# Refining a minibinder against a GIY-YIG nuclease

The target was a bacterial GIY-YIG nuclease family protein.

Target sequence: MKRAWVYILKCSDGTYYTGSTTNIDLRIKEHQLGEGAEWTKKRLPIEVLFTQEMPDEDSAYLAEQKVKKWSGAKKEVLIASDWDLLQYLAKKLAFRMKK

Starting binder: SLFEEFAPFFSKEMLEILIEAVEFIEKGISPIVFKFYILDKYESDDADMYITILGLFSEIEEKSKEEIKYYKEEFEKKLQ

This is the structural model for those sequences.
């Protein structure tokens, strides 16, 4: 099974770029060298904010198509979340609801 | 546990989401696919809502198959 990733870059103008790839290390280097997409080529330097390996190419592509349409707020939730942090934050929310 | 702390506040919508979460786990679908599913499901920008759902999902994943089956049955009873 070929490995695949979805990723989010921050461009020099503050915009986000979302993509998917089967070789994350190569794709990041292409973007950084101005050999990636037209959007990122014109907005160097780029910053890698998020990478996530997906189960397969189809799921990586679907994630890309979804994420690129999301609001910045939803992208930030995705970027800032991991499973341990999510449990911790949810526990703190539950305590506040009791008070 | 998160379930015990949130149980007094479970709405019908939350119970439906928790049943879906159990079904994803039972089918062996990757947790990251569920995360994207939940973030895409709603138009809301309410981070607390997403944190609550995903935190509960993460706790369900830690349970045994027997416990997960028990929780699904309990969610289904409360929904009816």
């Amino acid at each position: 099974m070929k490995r695949a990733w979805v990723y989010i870059l921050k461009c020099s103008d503050g915009t986000y770029y979302t993509g998917s790839t089967t070789n994350i290390d190569l794709r990041i280097k292409e973007h950084q060298l101005g050999e990636g997409a037209e959007w990122t080529k014109k907005r160097l330097p780029i910053e890698v904010l998020f990478t996530q390996e997906m189960p397969d190419e189809d799921s990586a592509y679907l994630a890309e198509q979804k994420v690129k349409k999301w609001s910045g707020a939803k992208k930030e939730v995705l970027i800032a979340s991991d499973w341990d942090l999510l449990q911790y934050l949810a526990k703190k929310l539950a305590f506040r609801m009791k008070k | 546990s998160l379930f015990e702390e949130f149980a007094p506040f479970f709405s019908k919508e939350m119970l439906e989401i928790l049943i879906e979460a159990v079904e994803f786990i039972e089918k062996g679908i990757s947790p990251i696919v569920f995360k994207f599913y939940i973030l895409d499901k709603y138009e809301s920008d309410d981070a607390d809502m997403y944190i609550t759902i995903l935190g509960l999902f993460s706790e369900i994943e830690e349970k045994s198959k027997e416990e997960i089956k028990y929780y699904k049955e309990e969610f289904e009873k409360k929904l009816q």

All structures and binding outcomes here were computed, not measured.

## 1. I32Y/L39V/S44E

In the starting binder, the first template, Ile32 touched target Gln52 and Met54, Leu39 sat against target Trp70, Val77 and Leu78, and Ser44 grazed target Lys74. When these swaps were modeled, the complex was destabilized. No reliable placement emerged to explain why, and the template was kept.

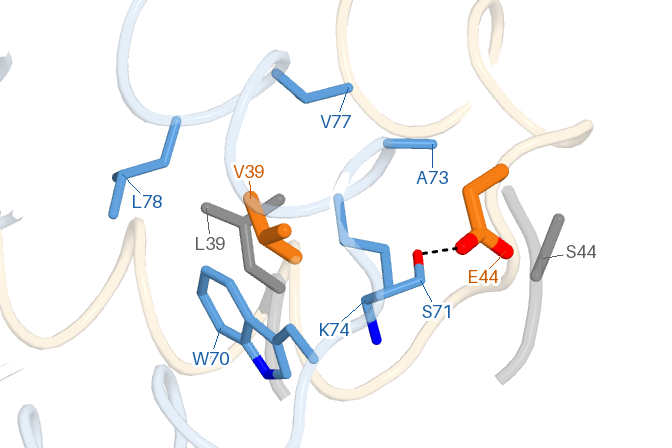
L39V and S44E near target Trp70, Lys74 and Leu78, with old side chains gray, new ones orange and target residues blue. Throughout, dashed lines are the polar contacts of just the one model drawn; the discussion ignores those that don't recur across predictions.

## 2. E5W/I32Q/D48M

Binder Glu5 rested on target Ala94 and Lys98, Ile32 on Gln52 and Met54, and Asp48 on Leu93. This variant was predicted to engage the target about as strongly as the template, which stayed. Trp5 met target Ala94 and Phe95, Met48 kept Leu93, and Gln32 made only light contact. Gains and losses may have canceled.

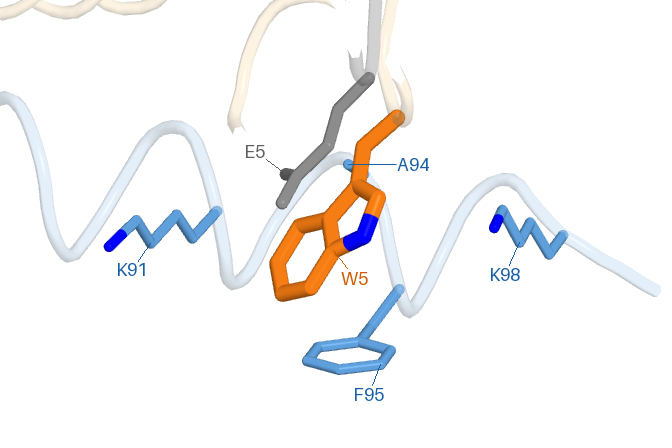
E5W beside target Ala94, Phe95 and Lys98.

## 3. D48Y/Y50Q

In the binder's fourth helix, Asp48 touched target Leu93, while Tyr50 brushed Lys74 and Val77. Predicted affinity decreased relative to the template. Both replacements kept those neighbors, so the cost may have arisen elsewhere: binder Phe36 left target Trp70, and Asp45 lost its hydrogen bond to Ser71.

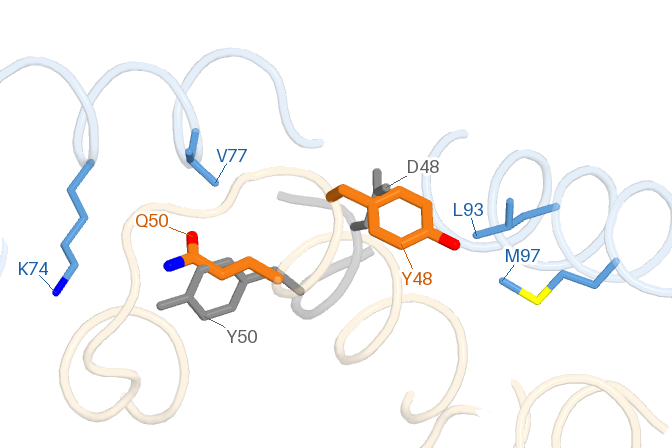
D48Y and Y50Q with target Lys74, Val77 and Leu93.

## 4. K35M/G55A

Binder Lys35 lay against target Trp83, and Gly55 skimmed Leu86, Gln87 and Ala90. Modeling the pair destabilized the complex. The binder's position was too uncertain to blame either swap.

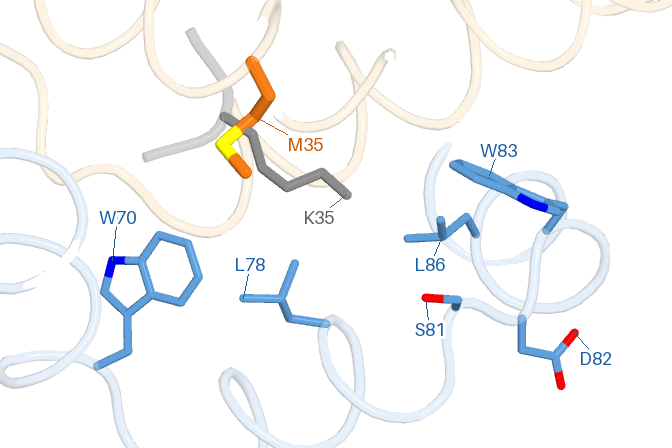
K35M near target Leu78 and Trp83.

## 5. L54V/G55D

Binder Leu54 contacted target Trp83 and Leu86, beside the lightly engaged Gly55. The variant was predicted to bind less strongly than the template. Val54 kept only Trp83, and Asp55 gained no firm partner. Shorter reach and an unpaired charge near target Leu86 were both plausible costs.

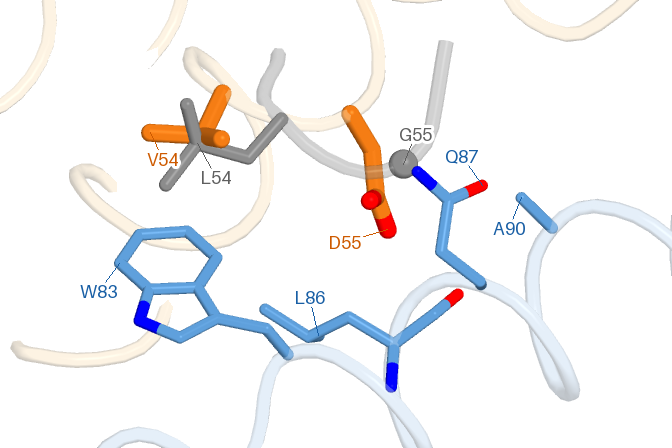
L54V and G55D with target Trp83, Leu86 and Gln87.

## 6. I51W/T52N

Binder Ile51 pressed against target Leu89, Ala90 and Leu93, and Thr52 grazed the latter two. Computed affinity roughly matched the template's, so neither swap was kept. The binder shifted, bringing Trp51 to target Val77, Ala80 and Ser81. A new salt bridge from binder Glu43 to target Lys74 perhaps offset contacts lost by the binder's first helix.

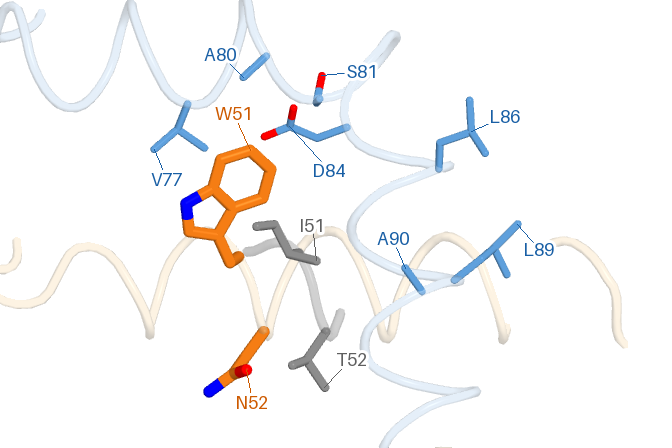
I51W and T52N with target Val77, Ala80 and Leu89.

## 7. P31Q/I68R

Pro31, in the binder's third helix, touched target Trp83, while binder Ile68 had no steady partner. When these swaps were modeled, the complex was greatly stabilized, and this variant became the template.

Gln31 only brushed target Asp82 and Leu85, and Arg68 stayed off the interface. However, binder Lys35 gained packing with target Leu78 and a hydrogen bond to the Ala80 backbone, and binder Leu39 added packing with Lys74. Removing a rigid proline may have let the helix settle differently, though neither swap was tested alone. The same Lys35 contacts had appeared in variant 2 without a net gain, so they probably were not the whole explanation.

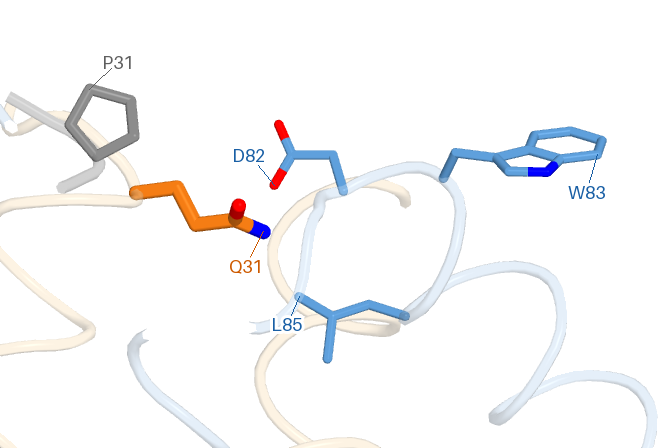
P31Q beside target Asp82, Trp83 and Leu85.

## 8. F36Y/D48W

In the new template, Phe36 nestled among target Phe50, Val67, Trp70 and Leu78, and Asp48 hydrogen-bonded to target Tyr88. This variant was predicted to engage far less strongly. Tyr36 lost Phe50, and Trp48 held no steady contact. A hydroxyl in a greasy pocket, the broken hydrogen bond, or both could have been responsible.

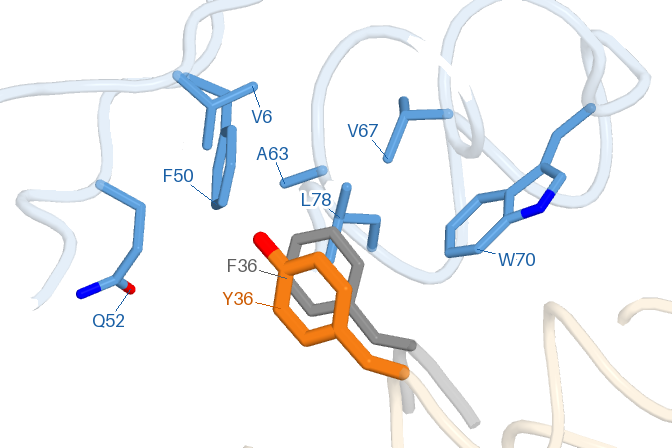
F36Y among target Phe50, Val67, Trp70 and Leu78.

## 9. E5Q/I32V/L39A

Binder Glu5 grazed target Met97, Ile32 touched Gln52, and Leu39 fitted against Trp70, Lys74, Val77 and Leu78. Predicted affinity fell sharply. Gln5 reached target Ala94 and Val32 kept Gln52, but Ala39 retained only Trp70 and a backbone hydrogen bond to Lys74. Alanine was probably too small to cover this hydrophobic patch.

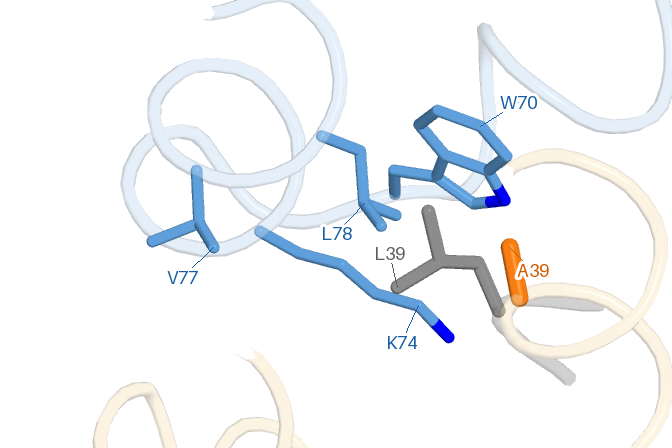
L39A with target Trp70, Lys74, Val77 and Leu78.

## 10. L39D/A47M/L56M

Binder Leu39 occupied that same patch, while Ala47 skimmed target Ala73 and Val77, and Leu56 skimmed Leu89. With these swaps, the modeled complex was severely destabilized. No dependable arrangement was found, though burying aspartate's charge among nonpolar side chains would likely be costly.

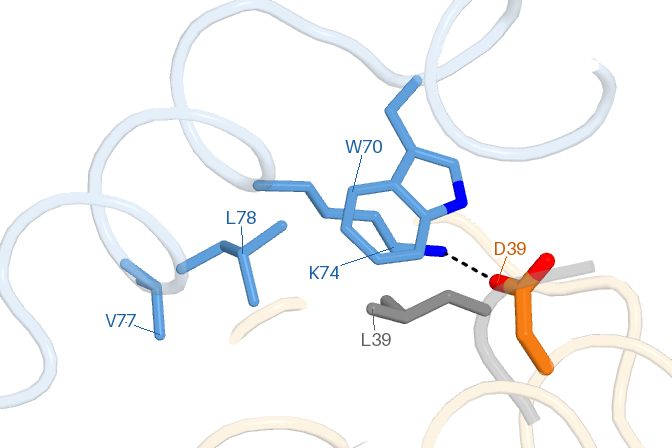
L39D near target Trp70, Val77 and Leu78.

## 11. E5R/F6Y/L39R

Binder Glu5 lightly touched target Met97, Phe6 lay on Leu93 and Met97, and Leu39 covered the Trp70 patch. The variant was predicted to bind far more weakly than the template. It could not be placed with confidence, so a poor fit for the long, charged Arg39 was only a possible cause.

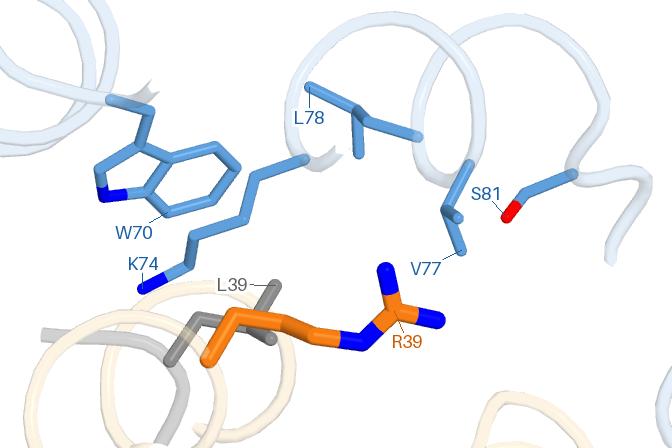
L39R near target Trp70, Lys74 and Ser81.

## 12. L39I/L56V

Binder Leu39 was closely packed beside target Trp70, whereas Leu56 scarcely reached Leu89. Computed affinity dropped steeply. Ile39 kept most of leucine's partners, but the binder shifted, separating its Phe36 from target Trp70 and its Phe6 from Leu93. Val56 had no steady contact. Both new side chains branch close to the backbone, suggesting that shape mattered as well as hydrophobicity.

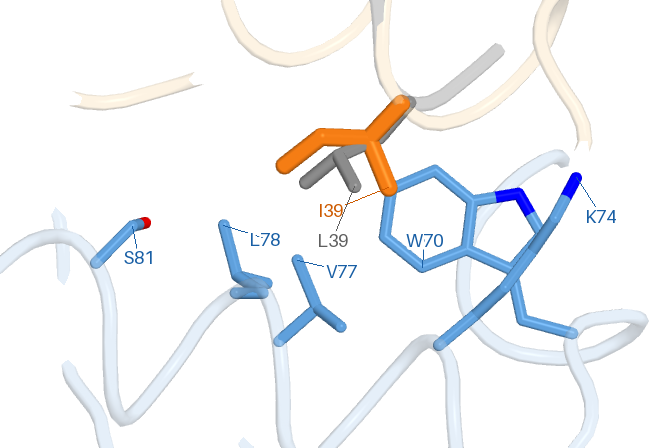
L39I with target Trp70, Val77 and Leu78.

## 13. E5D/F36L/L39D

Binder Phe36 and Leu39 shared target Trp70 and Leu78, while Glu5 grazed Met97. Modeling these swaps greatly destabilized the complex and left no trustworthy contacts to inspect. Shrinking one hydrophobic anchor while charging the other probably undermined the interface core.

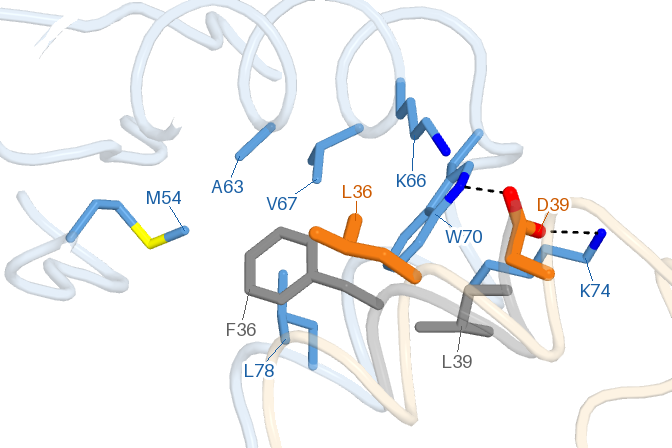
F36L and L39D with target Val67, Trp70 and Leu78.

## 14. P8E/I51K/G55A

Binder Pro8 had no steady target contact, Ile51 touched target Val77, Leu85 and Tyr88, and Gly55 brushed Leu86 and Leu89. This variant was predicted to engage the target more strongly, and it became the template.

Lys51 kept Leu85 and Tyr88 and formed a salt bridge with target Glu76. Lysine can suit such a site because its hydrocarbon stem packs while its tip pairs with an acid. Ala55's methyl group met target Leu85 and Leu89, and binder Glu59 also reached Leu89. Glu8 remained uninvolved. The salt bridge and extra packing plausibly helped, but no swap was isolated, and G55A had also been part of the unsuccessful variant 4.

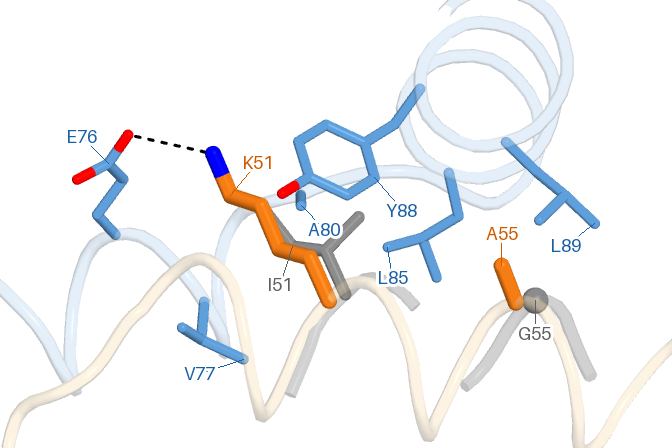
I51K and G55A with target Glu76, Leu85, Tyr88 and Leu89.

## 15. L39F/D45E/L56K

Binder Leu39 still covered the target's Trp70 patch, Asp45 hydrogen-bonded to Ser71, and Leu56 grazed Leu89. Predicted affinity fell far below the new template's. Phe39 stayed on the patch, but Glu45 lost the hydrogen bond, Lys56 found no partner, and the binder moved, shedding first-helix contacts. Extra bulk at position 39 or extra length at 45 may have displaced it.

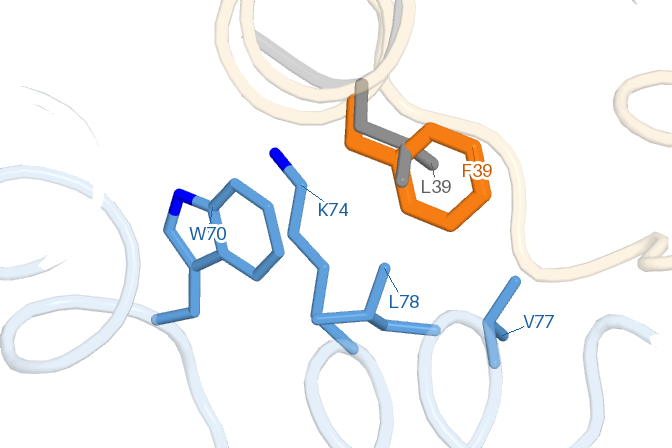
L39F beside target Trp70, Val77 and Leu78.

## 16. F9L/L39R

Binder Phe9 leaned on target Arg96, and Leu39 on the Trp70 patch. When this pair was modeled, the complex was strongly destabilized. As in variant 11, no convincing placement emerged, consistent with arginine being unsuitable at position 39, though F9L may have contributed.

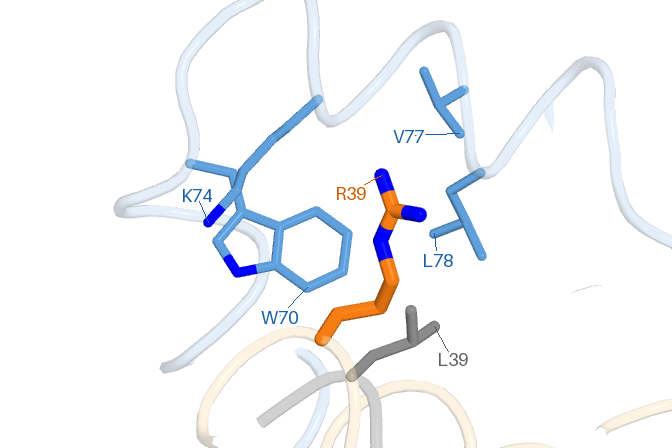
L39R with target Trp70, Lys74, Val77 and Leu78.

## 17. I32S/K35L

Binder Ile32 touched target Gln52, and Lys35 hydrogen-bonded to the target backbone at Leu78 and Ala80. The variant was predicted to bind much less strongly than the template. Ser32 barely reached Gln52, and Leu35 still touched Leu78, but its side chain could not donate hydrogen bonds. Losing these holds may explain why the binder shifted and gave up first-helix contacts.

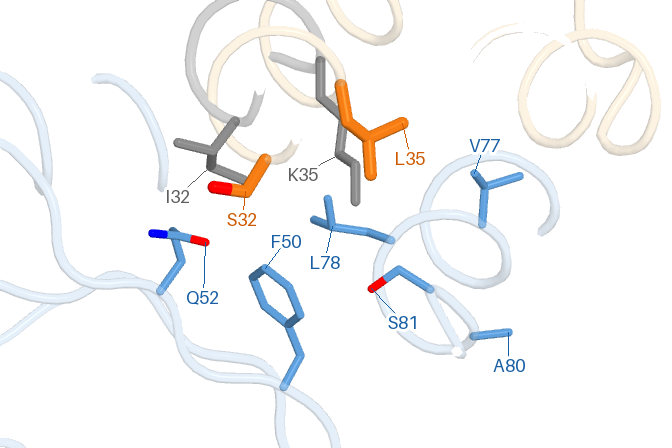
K35L and I32S with target Gln52, Leu78 and Ala80.

## The resulting design

Variant 14 was the best overall. It carried P8E/P31Q/I51K/G55A/I68R and had a confidently modeled interface, with predicted binding far better than at the start.

Final binder: SLFEEFAEFFSKEMLEILIEAVEFIEKGISQIVFKFYILDKYESDDADMYKTILALFSEIEEKSKEERKYYKEEFEKKLQ

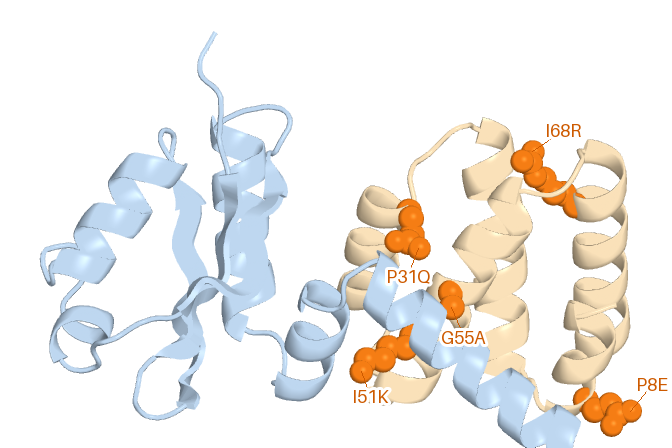
The final complex, with the target pale blue, the binder pale orange and side chains changed from the start as orange spheres.

## What this target wants

The predictions favored binder Phe36 and Leu39 as a hydrophobic core against target Trp70, Leu78 and their neighbors. Every variant that changed either fared worse, although other swaps always came along.

Around that core, they favored polar side chains with specific partners: binder Lys35 for the target backbone at Leu78 and Ala80, Asp40 for Lys66, Asp45 for Ser71, Asp48 for Tyr88, and Lys51 for Glu76. Binder Leu54 and the small Ala55 supplied nonpolar packing at target Leu85, while binder Leu2, Phe6 and Phe9 covered the target helix from Leu89 to Arg96. Glutamine in place of binder Pro31, together with I68R, gave the largest predicted gain.

The models argued against charged, smaller, bulkier or differently branched residues at binder position 39, against tyrosine or leucine at 36, and against trading Lys35 for a nonpolar side chain.